A lysine on a strand near the N-terminus was the most distinctive residue of the site on the target, a STAS/SEC14 domain-containing protein from Aureispira. It offered a nanobody a charged tip, a long aliphatic stem and backbone groups available for hydrogen bonding. All structures and effects described here were computed, and each verdict came from a modelled interface rather than an experiment.

Target sequence: MNRIQKIQYKGKEIIYVNYGGLREPEMVKILNQVEQIILSDNKPHLQLTNISDAFATPGFMAAAKIFGKKTQNLTSKSAIVGITGVKALLLKSYNFVSGDKLKAFATEEEAKEYLVQ

Starting nanobody sequence: QVQLQESGGGLVQAGESLRLSCAASGGTSSIKSFGWFRQAPGKEREFVASIDYPLDVVYAMDFVKGRFTISRDNSKNTLYLQMNSLKPEDTAVYYCAASTPGGTLQRETNVDYWGQGTQVTVSS

The two are predicted to dock like this:
Amino acid sequence: MNRIQKIQYKGKEIIYVNYGGLREPEMVKILNQVEQIILSDNKPHLQLTNISDAFATPGFMAAAKIFGKKTQNLTSKSAIVGITGVKALLLKSYNFVSGDKLKAFATEEEAKEYLVQ
Amino acid sequence: QVQLQESGGGLVQAGESLRLSCAASGGTSSIKSFGWFRQAPGKEREFVASIDYPLDVVYAMDFVKGRFTISRDNSKNTLYLQMNSLKPEDTAVYYCAASTPGGTLQRETNVDYWGQGTQVTVSS
Repeated sequence: MNRIQKIQYKGKEIIYVNYGGLREPEMVKILNQVEQIILSDNKPHLQLTNISDAFATPGFMAAAKIFGKKTQNLTSKSAIVGITGVKALLLKSYNFVSGDKLKAFATEEEAKEYLVQ
Repeated sequence: QVQLQESGGGLVQAGESLRLSCAASGGTSSIKSFGWFRQAPGKEREFVASIDYPLDVVYAMDFVKGRFTISRDNSKNTLYLQMNSLKPEDTAVYYCAASTPGGTLQRETNVDYWGQGTQVTVSS
């Protein structure tokens, strides 16, 4: 499975990141790879993250906050799907340190429409 | 001179899977982007997916997200396309493609090397 992809949608490029079914060590590895891509590109980006069936541990959240702080000046829009229940508190905590740019959606279709508008 | 040879095409039923392979030979160290295009009957050849060196950045059309997986072996001489949940609209000749500049393969005009194509046919 390609966990990180630059997808073409309605003429726009979206960095798609899928954490589905993963545990913390691999989730942090993917997060670091996404960071490297974004910083190497050094241009504004659109990101779609899917965390359905993924587990957002304290360790992953600590790494994600560092990621968000480092990349916020290159983030045009960021969308996430798979936020349910207590994960909403984690989203709020992430947004506090990352410039309040990550928006949650129920479906990938809704998220993609937001990203390309 | 880089040469690309596809294999793995065939006839399958809707919902089945196929794995395409592309063997690269010749001066392969110059390749920075390695990928797949497809051409359905009566249509223009369109980009499917590619992988860029050295970070293995994957580019893909949205229509293949979640169904197709692109990968390469550690030798960097063979490219794979795993196609799952195939649909009749995936019926096409699939072409392996490569370019020396990275990040550019998404356009047919940027392709430096083409394979001869392998037919994939998905019946309903």

With each chain numbered sequentially, that lysine was K6. In the starting model, the nanobody's CDR2 and adjoining framework lay along its strand, with binder V58, A60 and D62 forming backbone hydrogen bonds to target K6 and Q8. Binder V57 and Y59 rested against K6, while binder D62 and K65 formed salt bridges with target K112 and E108, respectively. Every substitution was made in the nanobody, and the starting design served as the initial running best.

The first round combined F34M in CDR1 with V57L in CDR2, and the predicted effect was strongly negative. F34 had made no lasting contact with the target, whereas V57 had packed against target K6 and I37. The variant could not be placed on the target with confidence, so its contacts offered no explanation, and neither substitution could be singled out.

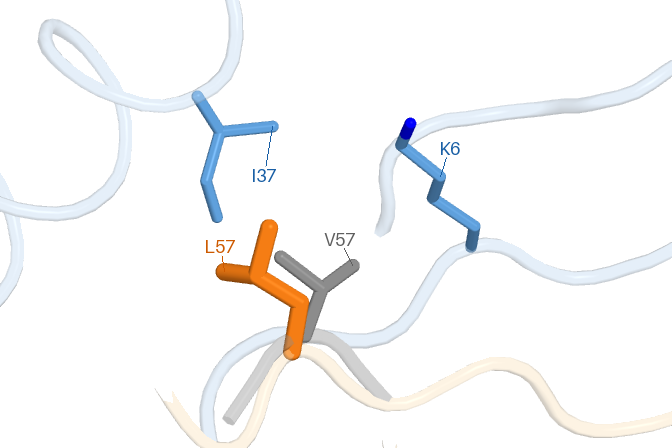
V57L is overlaid on the earlier pose beside target K6 and I37, with the old side chain in gray, the new one in orange and target residues in blue. These views use one predicted model apiece and draw its polar contacts as dashes; only those that persist from model to model count as bonds in the text.

Round two, L55P with V57F, also had a large negative predicted effect. Binder L55 had leaned on target Q36, next to the I37 touched by V57. No reliable pose emerged. Proline may have constrained the CDR2 backbone, or the phenyl ring may have been too broad for the valine's place.

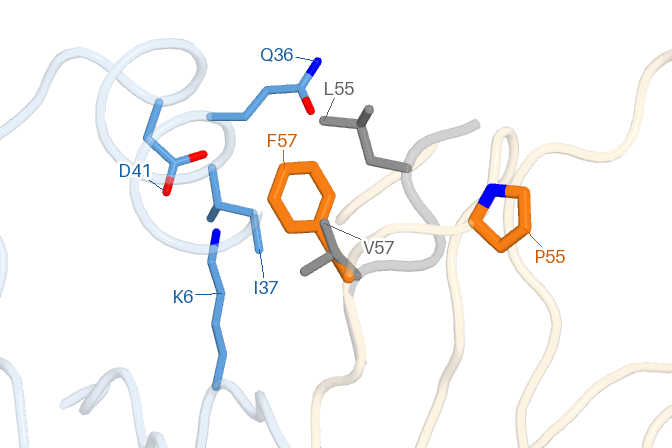
L55P and V57F are superposed on the earlier pose near target K6, Q36, I37 and D41.

For V57Y and Y59E in round three, the prediction was sharply negative. Both original side chains had packed on target K6, and Y59 had also hydrogen-bonded to it. Glutamate could in principle pair with a lysine, but it lacks a ring to cover the stem, and no credible complex was obtained.

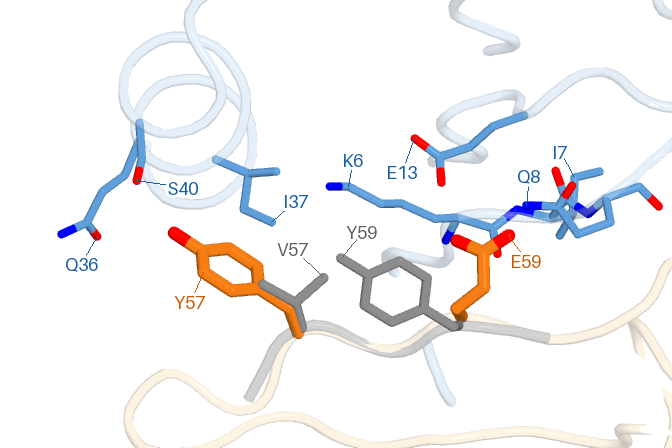
V57Y and Y59E are placed on the earlier pose around target K6, Q8, E13 and I37.

Round four paired V58S with Y59W, to a markedly negative predicted effect. Binder V58 had packed against target N2 and Q5 while its backbone bonded to K6. The new pose was uncertain. Serine has less nonpolar surface and a weaker preference for strands, and tryptophan is larger than tyrosine and lacks its hydroxyl, so either might have unsettled the pairing.

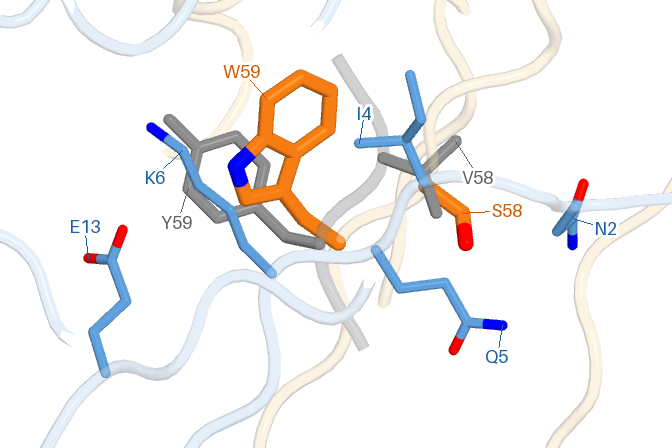
V58S and Y59W are shown with target N2, Q5, K6 and E13.

In round five, Y53F and V57L in CDR2 joined S99I and Q106N in CDR3, and the predicted effect was again heavily negative. Of the replaced residues, only V57 had consistently touched the target. The model settled on no dependable arrangement, and the cause remained unclear.

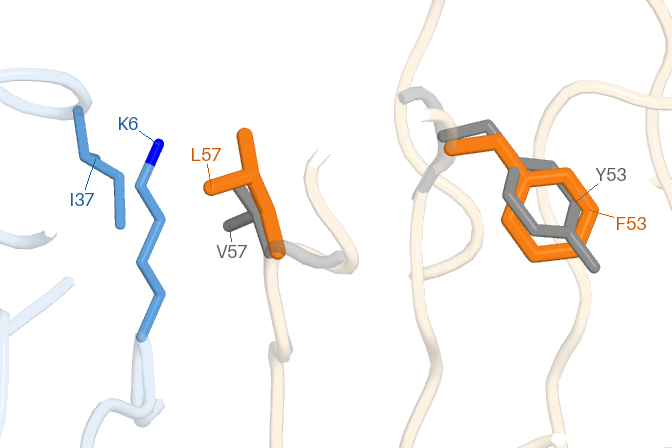
Y53F and V57L are mapped onto the earlier pose with target K6 and I37.

V57P and V58A followed in round six, with a large negative effect in the prediction. The two valines had packed on target K6 and I37, and on N2 and Q5, respectively. Proline fits poorly into regular strand pairing and alanine offers little packing surface, either of which could explain why no trustworthy pose was found.

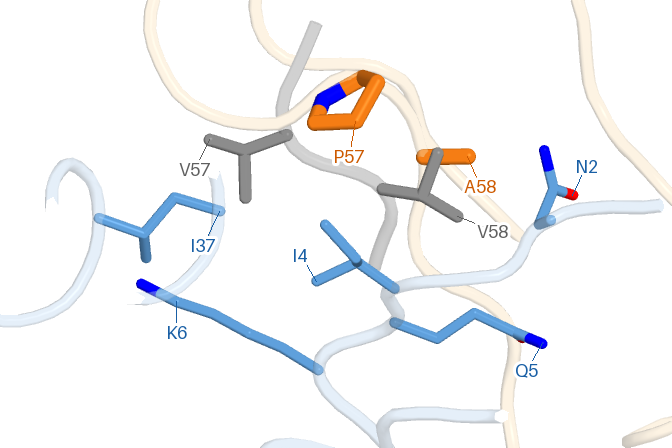
V57P and V58A are drawn on the earlier pose beside target N2, Q5, K6 and I37.

Round seven made Q106L and E108A in CDR3, and its predicted effect was positive. Binder Q106 had lacked a stable contact, but L106 packed against target Q8, plausibly covering the nonpolar part of that side chain. Binder position 108 had no persistent contact as either glutamate or alanine, although removing its charge could have mattered indirectly. Both substitutions entered the running best.

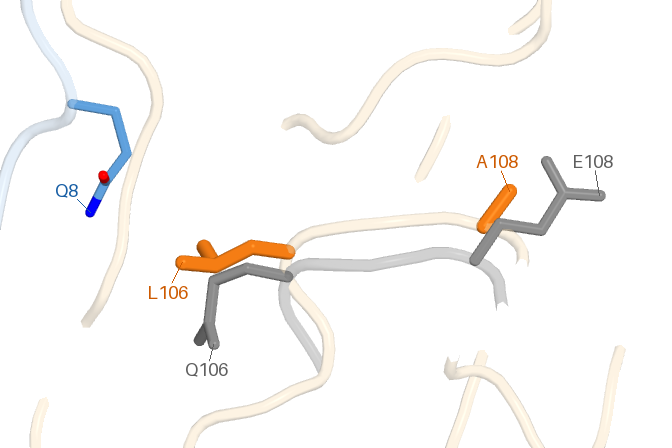
Q106L and E108A are shown with target Q8.

Applied to that design in round eight, L55N, V57T, V58W and Y59L had a strongly negative predicted effect. These CDR2 positions had packed on target Q36, I37, K6, N2 and Q5, although Y59 by then lacked its hydrogen bond to K6. The variant had no convincing pose, perhaps because polar groups at 55 and 57, added bulk at 58 and the lost ring at 59 altered too much of the surface.

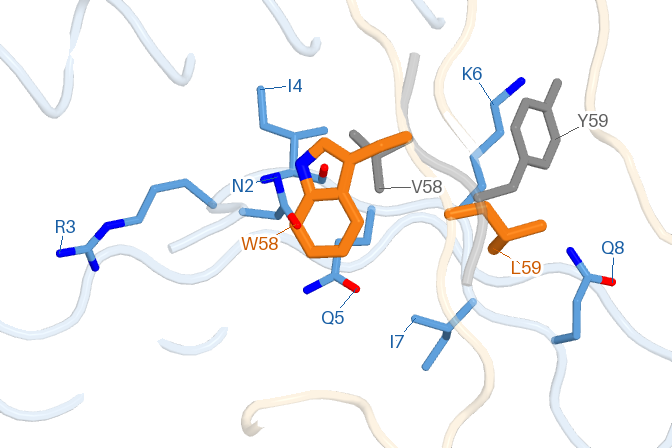
V58W and Y59L are overlaid on the earlier pose along target N2 to Q8.

A positive predicted effect came from round nine, which introduced P54S, L55R and V57L in CDR2 and P101R in CDR3. Where L55 had packed on target Q36, R55 formed a salt bridge with target D41 and a hydrogen bond to the backbone of I37. Arginine's reach and charged head suited these partners, apparently outweighing its proximity to the like-charged K6. L57 kept the valine's contacts with K6 and I37, showing that leucine could be accommodated here despite rounds one and five. Binder positions 54 and 101 remained without regular contacts, and L105 took over from L106 against target Q8. The salt bridge was the most visible gain, but it was not tested in isolation, and all four substitutions were carried forward.

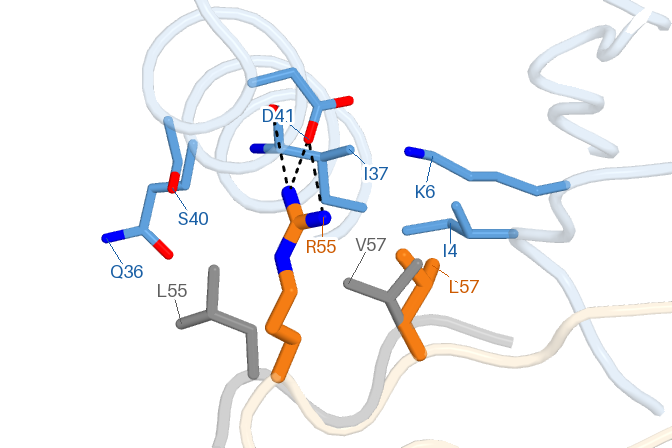
L55R and V57L are shown among target K6, Q36, I37, S40 and D41.

Round ten tried R55N, L57P, V58I and Y59I, for which the predicted effect was steeply negative. Asparagine could not reproduce the salt bridge to target D41, and the other substitutions reshaped the residues around target K6, including a proline at 57. With the binding geometry unresolved, these remained only possible causes.

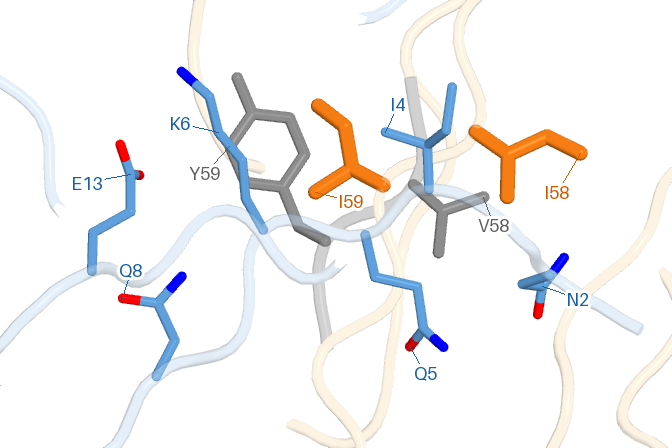
V58I and Y59I are superposed on the earlier pose near target N2, Q5, K6 and Q8.

The predicted effect of F34M and L105I, in round eleven, was positive. Binder I105 packed on target Q8 as the leucine had, and position 34 in CDR1 still made no sustained contact. The contacts therefore did not explain the gain, which might have reflected a closer fit of isoleucine or altered packing within the nanobody. F34M, part of the unfavorable pair in round one, was evidently tolerated in this setting. The variant became the running best.

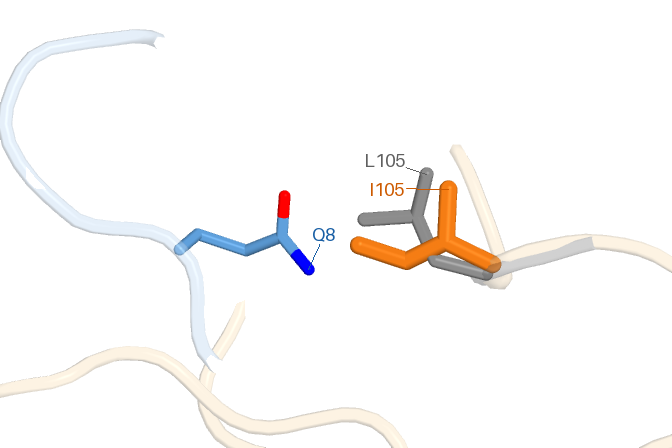
L105I is shown against target Q8.

Round twelve substituted L57F and Y59Q, and the predicted effect was negative by a wide margin. Both original residues had packed on target K6, with L57 also touching I37. No pose could be assigned reliably. As in round three, an aromatic ring had been added at 57 and removed at 59, suggesting that this distribution of bulk fitted the lysine poorly.

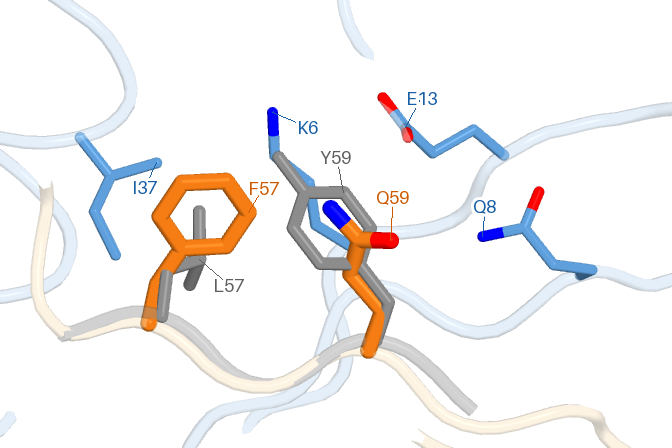
L57F and Y59Q are placed on the earlier pose with target K6, Q8, E13 and I37.

With R55W, L57D, V58W and Y59E, round thirteen gave a severely negative predicted effect. The set removed the charged partner of target D41, enlarged the residue facing N2 and Q5, and put acids where side chains had packed on K6. The model yielded no well-defined complex, so complementing the lysine's charge did not appear to compensate for the other losses.

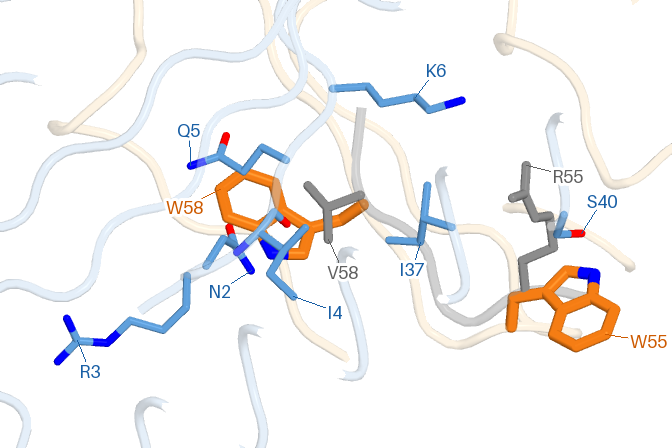
R55W and V58W are mapped onto the earlier pose beside target N2, Q5, K6, I37 and S40.

Round fourteen brought R55M, L57W, V58I and Y59K, and a large negative predicted effect followed. Methionine lacked the charge that R55 had presented to target D41, tryptophan might have crowded K6 and I37, and K59 would have put a positive charge beside K6. The pose was too uncertain to distinguish among these explanations.

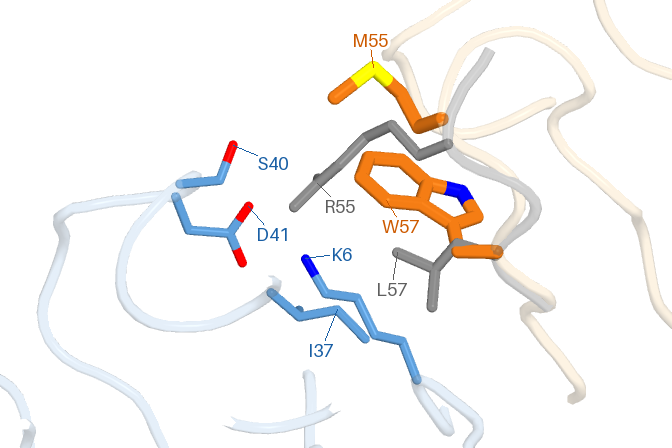
R55M and L57W are drawn on the earlier pose near target K6, I37, S40 and D41.

In round fifteen, D52E in CDR2 with S99I, T100V and I105L in CDR3 had an essentially neutral predicted effect. Binder positions 52, 99 and 100 made no durable contact before or after. Position 105 lost its packing on target Q8, but L106 regained it, and binder R55 exchanged its hydrogen bond to the I37 backbone for one to target S40. These trades may have roughly cancelled, and the running best was retained.

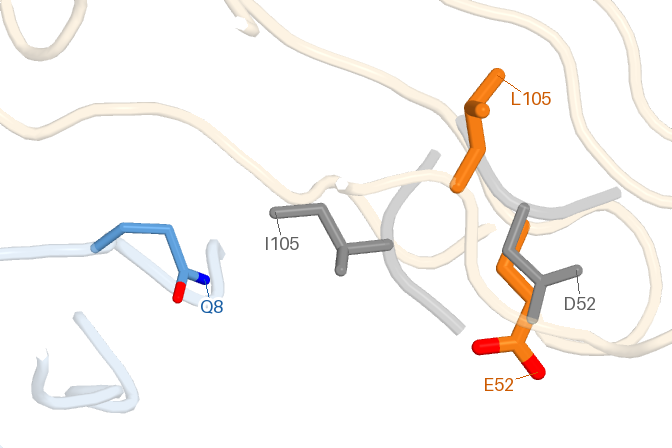
D52E and I105L are shown with target Q8.

The best design overall was thus that of round eleven, carrying F34M, P54S, L55R, V57L, P101R, L105I, Q106L and E108A. Its interface was modelled with confidence, and its predicted improvement over the starting design was large.

Final nanobody sequence: QVQLQESGGGLVQAGESLRLSCAASGGTSSIKSMGWFRQAPGKEREFVASIDYSRDLVYAMDFVKGRFTISRDNSKNTLYLQMNSLKPEDTAVYYCAASTRGGTILRATNVDYWGQGTQVTVSS

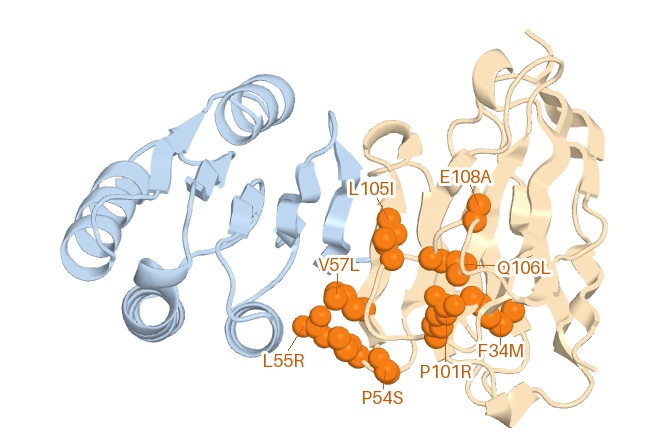
The whole final complex is shown with the target in pale blue, the binder in pale orange and side chains that differ from the start as orange spheres.

Taken together, the predictions favored a binder that preserved the backbone pairing of V58, A60 and D62 with target K6 and Q8. Around it, the framework supplied salt bridges from D62 to target K112 and from K65 to target E108, along with contacts from M61 to target Q8 and from T69 and I70 to the target's N-terminus, although these framework positions were never varied. The preferred side chains were a long, positively charged arginine at binder position 55 for target D41, a modest aliphatic residue at 57 against K6 and I37, valine at 58, tyrosine at 59, and a branched hydrophobic residue at 105 or 106 against Q8. The predictions disfavored every variant that placed an aromatic, polar or proline residue at 57, or that replaced V58 or Y59. Because those substitutions always came in combination, they argued most firmly against remodelling several residues around target K6 at once.